# Side-chain changes in a minibinder against an ArsR family regulator

The target is an ArsR family transcriptional regulator from Actinomycetes, and the sequence used may represent one domain of the protein. The binding site spans two largely helical segments and their neighboring loops, and presents mostly nonpolar side chains along with several charged ones.

Target sequence: MAINHEGGRCVSADVAAGIPPAVALFHSLADETRLRIVQRLARGEARVVDLTAELGLAQSTVSKHLACLRDCGLVDYRAEGRQSFYALVRPELMDLLAATEQLLSATGHAVALCPVHGPGQ

The starting design is a helical minibinder of 67 residues: SAEDQIRRVFRAMEDLAEDILDSSGMSDDDKEEQRKLLIEAMEEFFKFLVDDREVLRLFRELAKEES

Folding the sequences together gives this model.
């Protein structure tokens, strides 16, 4: 069984506890570290080593969050040799990130959810 | 306007949730049963994304219209 109380919920743990899948989805996205990983993958695919270097996270932390994101159907990977390149696989999630960025910009807040559209990297 | 953009975020959350539900093999009856709980989960996630009292108030108003 995956994560209890360790920086957000994993969809598989929530489903095992009887929480509906769509509800568990939004619970899983409400994690700062997991959302940072999602934001990075919105710019393009990445390996675990890329995410650890760019986000300053431990490999075990990145792997754990990717497993949770994959379990909820938000990410998947393609194998290339011995490397796995993770990517976002739901256009709806990309739409959500873009819509949120536009809302934050319109209300005068700087947006960090979609770095491609942010106020300047 | 801010209201239009909040509506777009709400719609995007619904689209994402619907896509996940369709992928799960869940029946139409089970999907309908989830809608009330979904609204609460969407609001909690929205608060996590946008810590703005006025924006959250408008989101809640839109959520009432959809329920």
């Amino acid at each position: 069984m995956a994560i209890n109380h360790e920086g957000g919920r994993c969809v598989s743990a929530d489903v095992a506890a009887g929480i509906p899948p769509a509800v568990a989805l939004f619970h899983s996205l409400a994690d700062e570290t997991r959302l940072r990983i999602v934001q990075r993958l919105a710019r393009g695919e990445a390996r675990v080593v890329d995410l650890t270097a760019e986000l300053g996270l431990a490999q075990s932390t990145v792997s754990k969050h990717l497993a949770c994101l994959r379990d909820c159907g938000l990410v998947d990977y393609r194998a290339e040799g011995r490397q796995s390149f993770y990517a976002l696989v739901r256009p709806e999630l990309m739409d959500l990130l873009a819509a949120t960025e536009q809302l934050l910009s319109a209300t005068g807040h700087a947006v960090a959810l979609c770095p491609v559209h942010g106020p300047g990297q | 306007s801010a209201e239009d953009q909040i509506r777009r975020v709400f719609r995007a959350m619904e689209d994402l949730a619907e896509d996940i539900l369709d992928s799960s093999g869940m029946s139409d009856d089970d999907k309908e049963e989830q809608r009330k709980l979904l609204i609460e989960a969407m609001e909690e996630f929205f608060k996590f994304l946008v810590d703005d009292r006025e924006v959250l108030r408008l989101f809640r108003e839109l959520a009432k219209e959809e329920s």

All structures and effects on binding are computed predictions, not measurements. Each variant carries changes to the binder and is compared with the working design, the best one found up to that point.

## 1. F45V and F48Y

The F45V/F48Y variant shows greatly reduced predicted binding. Both positions lie in binder helix 2, where F45 rests against target F26, L29 and A30, and F48 against target A30, D31, E32 and L35. The variant cannot be placed reliably on the target. Valine removes much of one nonpolar surface and tyrosine adds a hydroxyl to the other, so either could be responsible. The starting design remains the working design.

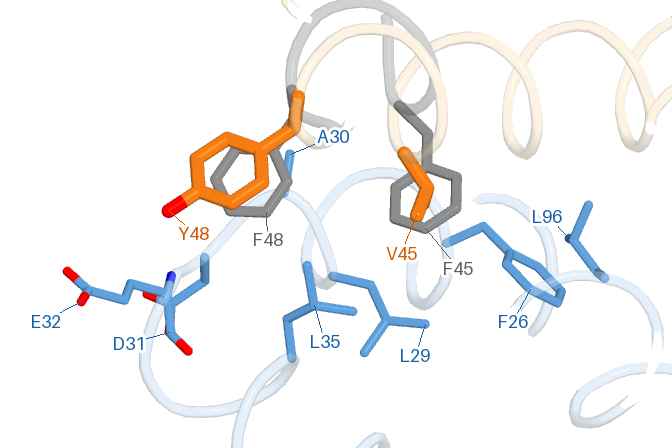
F45V and F48Y near target F26, L29, A30 and L35, with old side chains in gray, new ones in orange and target residues in blue. Only one of the repeated predictions is pictured each time, with dashes for its possible hydrogen bonds; a bond that most other predictions lack is treated as absent in the text.

## 2. L38V and F45R

Together, L38V and F45R yield a much looser predicted binder, and the pair is discarded. In the working design, binder L38 in helix 2 touches target A22 and F26. The variant has no dependable bound structure. Arginine at position 45 would bring a charge into the nonpolar patch around target F26 and L29, a plausible cause, although the shorter side chain at 38 is not tested separately.

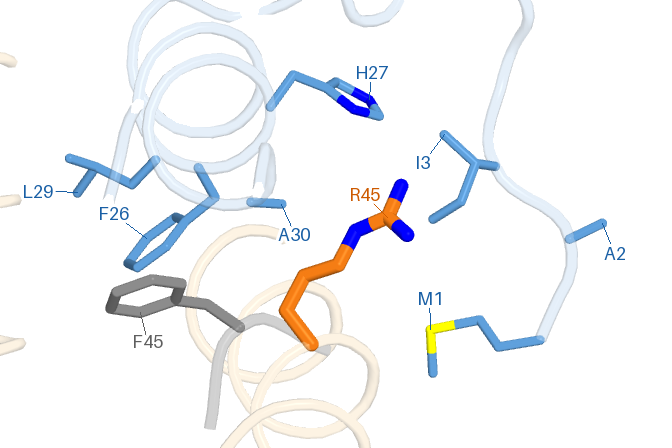
F45R with target F26, H27, L29 and A30.

## 3. Q34I and F48Q

With Q34I and F48Q, the design is probably a far worse binder by calculation, and neither change is kept. Binder Q34 in helix 2 originally lies against target P20, and the variant's binding mode is unresolved. Isoleucine should be chemically compatible with a proline ring, whereas glutamine at 48 gives up the flat face that covers target A30 through E32 and L35. This makes F48Q the likelier cause.

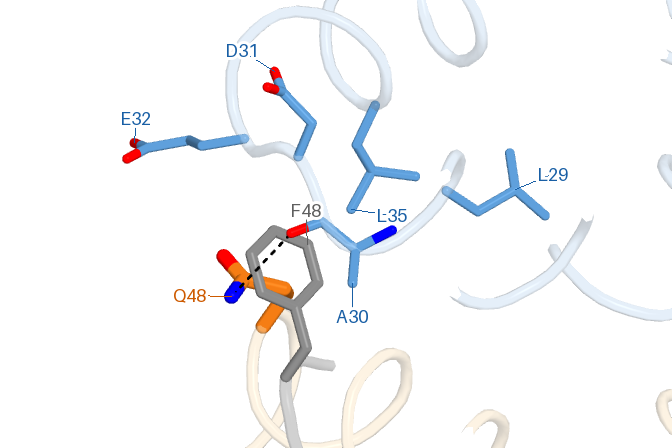
F48Q with target A30, D31, E32 and L35.

## 4. L37E and L58I

Calculations indicate that L37E with L58I favors complex formation. Binder L37 in helix 2 sits against target P20, while E37 only grazes target P20 and V23. Position 58, in helix 3, has no persistent target contact with either side chain. The contacts do not explain the gain. Glutamate may suit an exposed rim better than leucine, or isoleucine may alter the binder's own core. Both changes enter the working design.

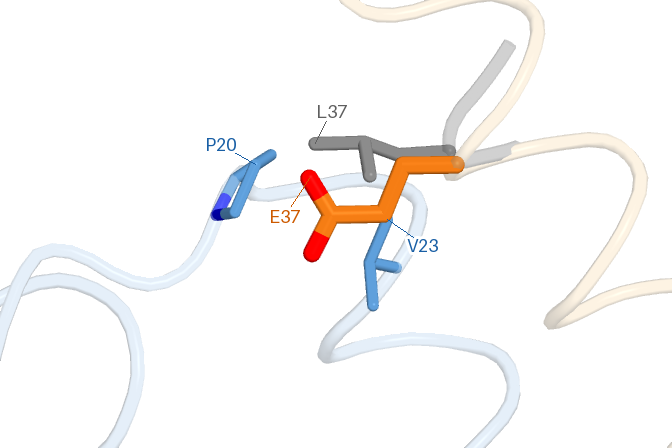
L37E with target P20 and V23.

## 5. L16K and A41L

The L16K/A41L variant shows a large drop in predicted binding and is set aside. Binder L16 in helix 1 lies against target L25, E92 and L93, and binder A41 in helix 2 meets target V23. No trustworthy complex emerges after the changes. Although lysine could pair with target E92, its charge would also sit beside the target leucines. Leucine at 41 may independently crowd a closely fitted spot.

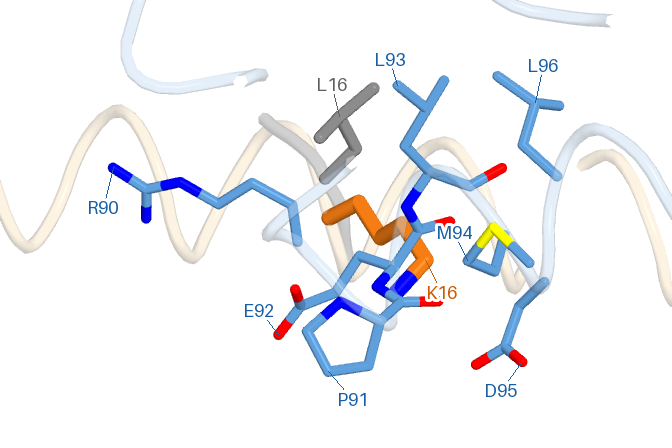
L16K, with the variant overlaid on the earlier design's pose, near target R90, E92, L93 and L96.

## 6. R8E and L16Y

Applied to the working design, R8E and L16Y give a much looser binder in the model, so both are dropped. In helix 1, binder R8 donates a hydrogen bond to target Q102, and glutamate reverses its charge and removes that donor. Tyrosine at 16 is bulkier and more polar than leucine, and may fit poorly between target L25 and L93. The variant's position is too uncertain to distinguish these explanations.

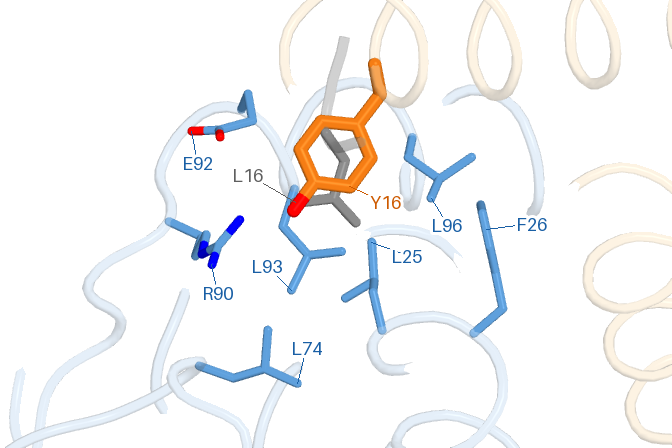
L16Y with target L25, F26, E92, L93 and L96.

## 7. M13Q and F48M

The combination of M13Q and F48M is predicted to be a far worse binder and is not retained. In helix 1, binder Q13 keeps the methionine's contacts with target F26 and L96, but places a polar amide against these nonpolar residues. Binder M48 still covers target A30, D31 and E32 but no longer reaches L35. Elsewhere, binder F45 gains target L96, and binder V50 loses target L104. Burial of the amide and loss of the ring are both plausible costs.

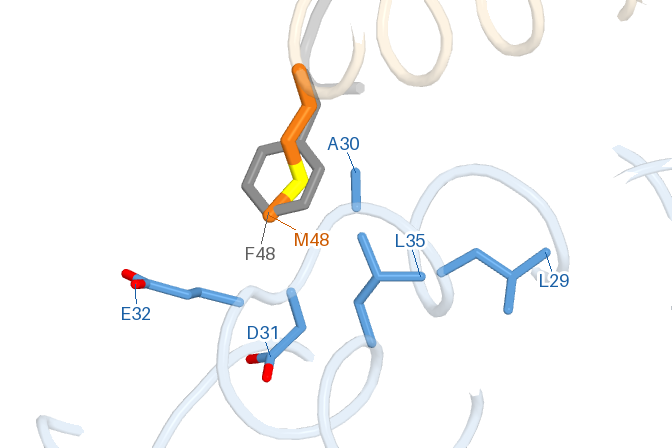
F48M with target A30, D31, E32 and L35.

## 8. F45L and V50L

In the calculations, F45L with V50L strongly disfavors complex formation, leaving the working design unchanged. Binder F45 spans target F26, L29, A30 and L35, while V50, in the loop after helix 2, touches target L104. The variant finds no well-defined placement. Both changes preserve nonpolar character, which suggests that shape matters: leucine may underfill the space of the ring at 45 or crowd the loop at 50.

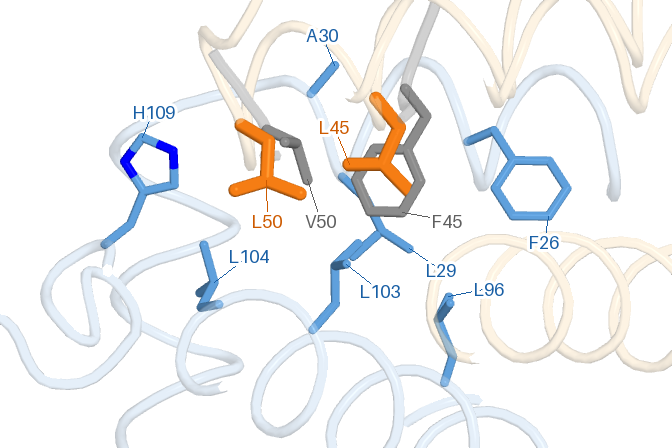
F45L and V50L with target F26, L29, A30, L103 and L104.

## 9. M26Y and L38V

The M26Y/L38V variant shows improved predicted binding. In the loop after helix 1, binder M26 only brushes target P21, whereas Y26 rests against it. Aromatic rings commonly pair well with proline, which may contribute. Binder V38 keeps target A22 but gives up target F26, which binder A41 now touches. The hydrogen bond from binder R8 to target Q102 and the contact of binder V50 with target L104 disappear, so neither seems essential.

Both changes are carried forward, with their individual effects unresolved. The tolerance of L38V here also points to F45R as the main problem in variant 2.

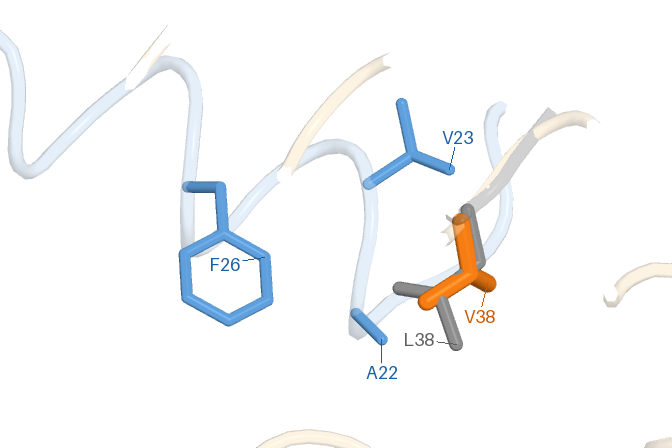
L38V with target A22, V23 and F26.

## 10. M42A and D51P

Introducing M42A and D51P yields a far looser predicted binder, and the pair is rejected. Binder M42 in helix 2 contacts target F26, while D51 in the following loop makes no lasting target contact. The variant has no reliable bound arrangement. Alanine removes nonpolar surface, and proline restricts the backbone next to binder D52, which hydrogen-bonds to target H109. This variant alone cannot separate the two effects.

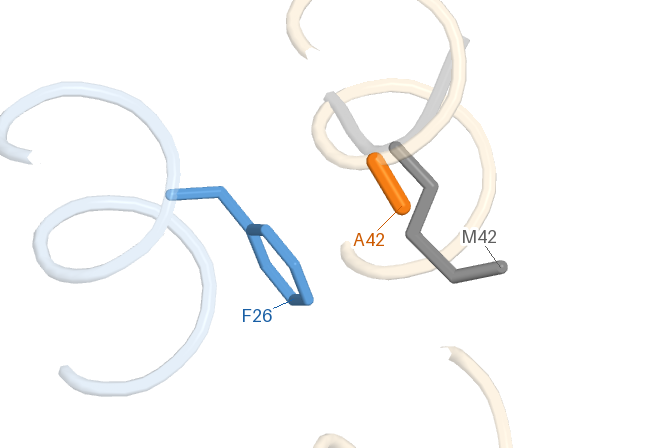
M42A with target F26.

## 11. E37Q and F46Y

With E37Q and F46Y, the model points to a much worse binder, and neither is adopted. In helix 2 of the working design, binder E37 lies against target P20 and V23, and F46 against target L103. The variant's contacts cannot be assigned with confidence. Position 37 has accommodated both leucine and glutamate, so the hydroxyl added beside target L103 is the stronger suspect, although loss of the glutamate's charge may also matter.

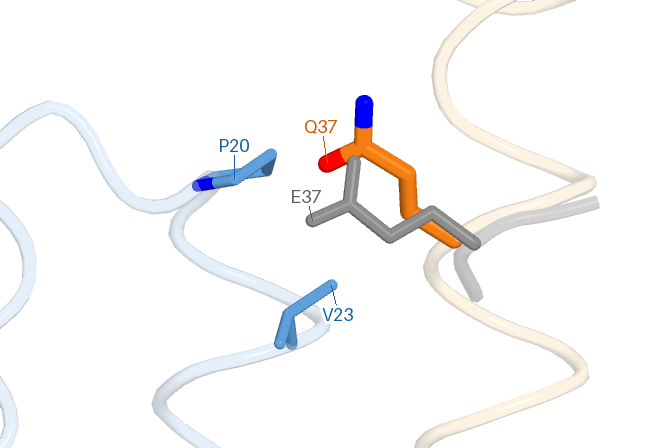
E37Q with target P20 and V23.

## 12. D19A and I20A

Calculations indicate that D19A with I20A is roughly neutral toward complex formation. In helix 1, binder D19 forms a salt bridge with target R90 but also sits near the like charge of target E92. Alanine removes both interactions while still touching E92, so the effects may offset each other. Binder I20 contacts target P21, L25 and R90; A20 instead meets target A22, and binder L21 picks up target P21. This edge of the interface appears adaptable. The working design keeps D19 and I20.

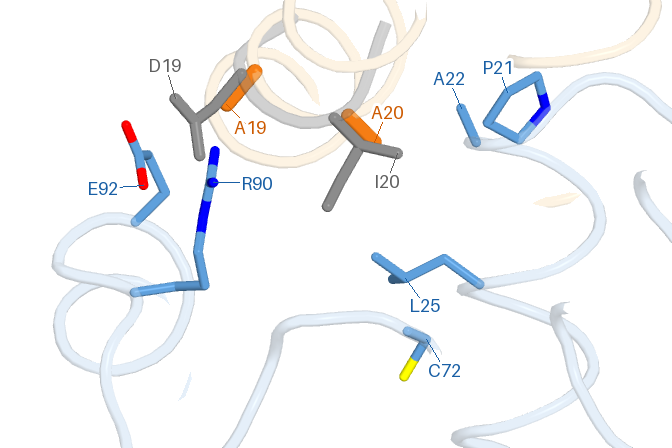
D19A and I20A with target P21, A22, L25, R90 and E92.

## 13. Q5L and K36P

The Q5L/K36P variant shows essentially unchanged predicted binding and is not carried forward. Near the start of helix 1, binder L5 retains the glutamine's contact with target L103 and adds target Q102. Binder V50 also regains target L104. Position 36 in helix 2 stays clear of the target with either residue. The added contacts bring no net gain, perhaps because they are peripheral or because a proline within the helix offsets them.

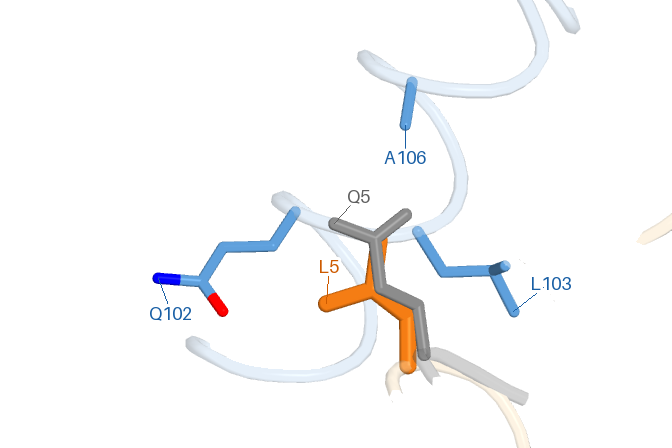
Q5L with target Q102, L103 and A106.

## 14. I6M and Y26D

Combined, I6M and Y26D produce a much looser binder in the prediction and are discarded. Binder I6 in helix 1 sits against target L103, which M6 only skims, and binder D26 loses the tyrosine's contact with target P21. Binder L16 also loses target L93, and binder I20 and S23 both disengage from target R90. New contacts from binder F45 to target L96 and V50 to target L104 do not compensate. The pattern suggests a loosening along helix 1, to which either change could contribute.

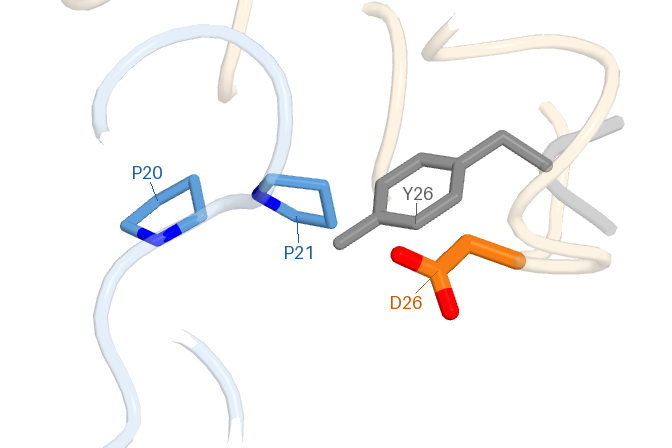
Y26D with target P20 and P21.

## 15. I6V and M42A

The pair I6V and M42A is probably a neutral change for predicted binding, and the working design stands. Despite their smaller size, binder V6 still touches target L103 and binder A42 still touches target F26. Binder V55 gains a contact with target L103. Small nonpolar residues therefore appear sufficient at both positions. Since M42A is tolerated here, D51P becomes the likelier cause of the loss in variant 10.

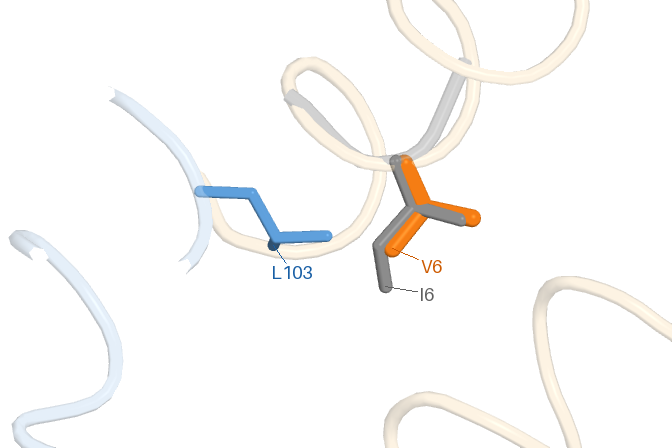
I6V with target L103.

## 16. D19H and F45V

According to the calculations, D19H with F45V strongly disfavors complex formation, and neither is kept. Binder H19 replaces the salt bridge to target R90 with a hydrogen bond and still touches target E92. Binder V45 retains target F26 but loses L29, A30 and L35. Binder L49 and V50 gain contacts with target leucines, while binder I20 and S23 lose target R90. Because the salt bridge is dispensable in variant 12, the underfilled patch at 45 is the more likely cause, consistent with every other replacement of F45.

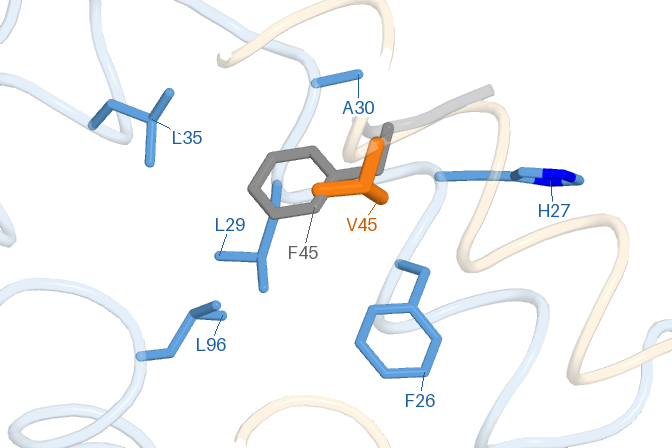
F45V with target F26, L29, A30 and L35.

## 17. D19T and A41L

The D19T/A41L variant shows sharply reduced predicted binding and is set aside. Binder T19 gives up the salt bridge and hydrogen-bonds to target E92. Where binder A41 fits against target V23 and F26, L41 meets V23 and H27. Binder A17 also loses target F26, and binder I20 and S23 lose target R90, despite new contacts with target A22 and L104. The larger side chain at 41 may wedge the surfaces apart. This would also fit variant 5, though neither variant isolates A41L.

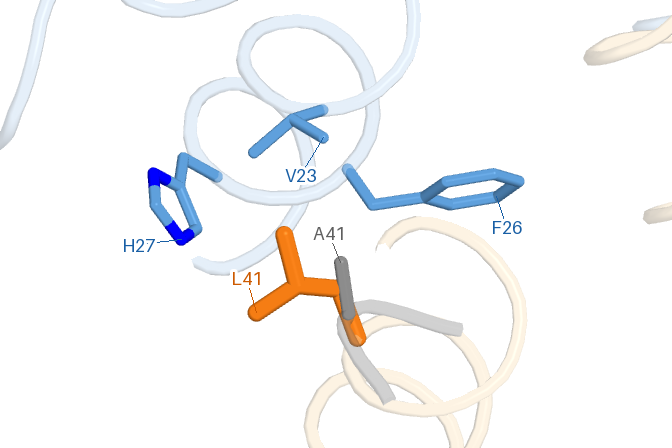
A41L with target V23, F26 and H27.

## 18. Q34R and F48N

Applying Q34R and F48N yields a far looser modeled binder, so the working design is retained. Binder R34 preserves the glutamine's contact with target P20. Binder N48, however, keeps only a marginal contact with target A30 and loses D31, E32 and L35. The short, polar side chain apparently cannot cover the surface that phenylalanine does, making F48N the more probable source of the loss.

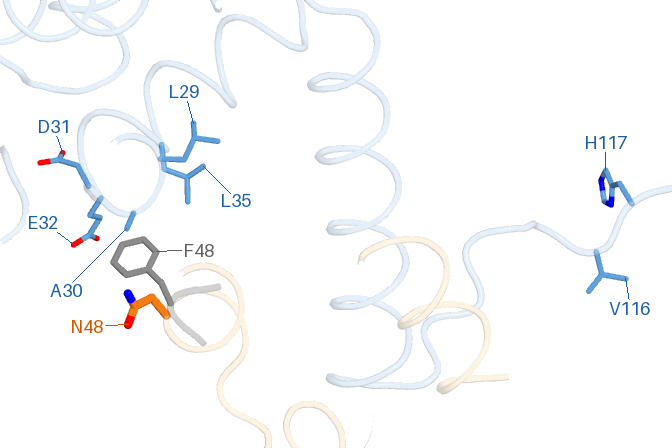
F48N with target A30, D31, E32 and L35.

## 19. L16F and I20H

With L16F and I20H, the design is probably a much worse binder in the model, and both changes are rejected. Binder F16 keeps target L25, E92 and L93 and also reaches target F26, L29, L74 and L96. Binder H20 retains target P21 and L25 but loses R90, and the hydrogen bond from binder S23 to target R90 disappears. The broader contact at 16 may reflect crowding, as proposed for tyrosine, although histidine beside target L25 could also be costly.

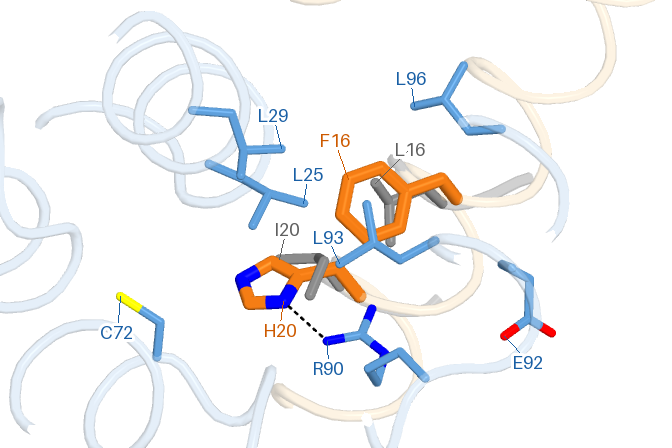
L16F and I20H with target L25, L29, R90, E92, L93 and L96.

## Final design and preferences of the target

The best design overall is variant 9, which carries M26Y, L37E, L38V and L58I. Its predicted binding is far better than that of the starting design, and its interface is modeled with confidence.

Final sequence: SAEDQIRRVFRAMEDLAEDILDSSGYSDDDKEEQRKEVIEAMEEFFKFLVDDREVLRIFRELAKEES

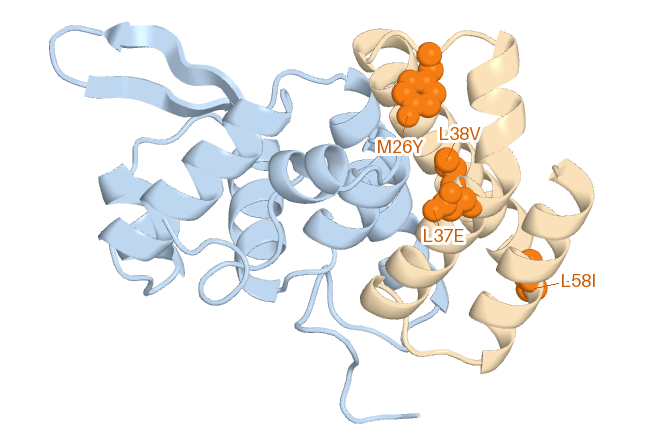
The final complex, with the target in pale blue, the binder in pale orange and side chains that differ from the start as orange spheres.

Because every variant pairs two changes, preferences at single positions are inferences. The predictions favor a nonpolar core built around binder F45, against target F26, L29, A30 and L35, and binder F48, against target A30 through E32 and L35. Every variant that replaces either phenylalanine fares far worse. They also favor leucine at binder position 16, between target L25 and L93, and a small residue at 41, against target V23 and F26. With less evidence, they favor keeping binder M13 and F46 free of polar groups.

At the rim, the favored combinations include binder Y26 against target P21, E37 beside target P20 and V23, and V38 against target A22. Binder positions 6 and 42 accept smaller nonpolar residues, and positions 19 and 20 accept alanine together, so the salt bridge to target R90 appears optional. The predictions argue against charged or polar groups in the core, extra bulk at 16 or 41, and probably proline at 51. They favor side chains that match the available space over those that simply touch more of the target.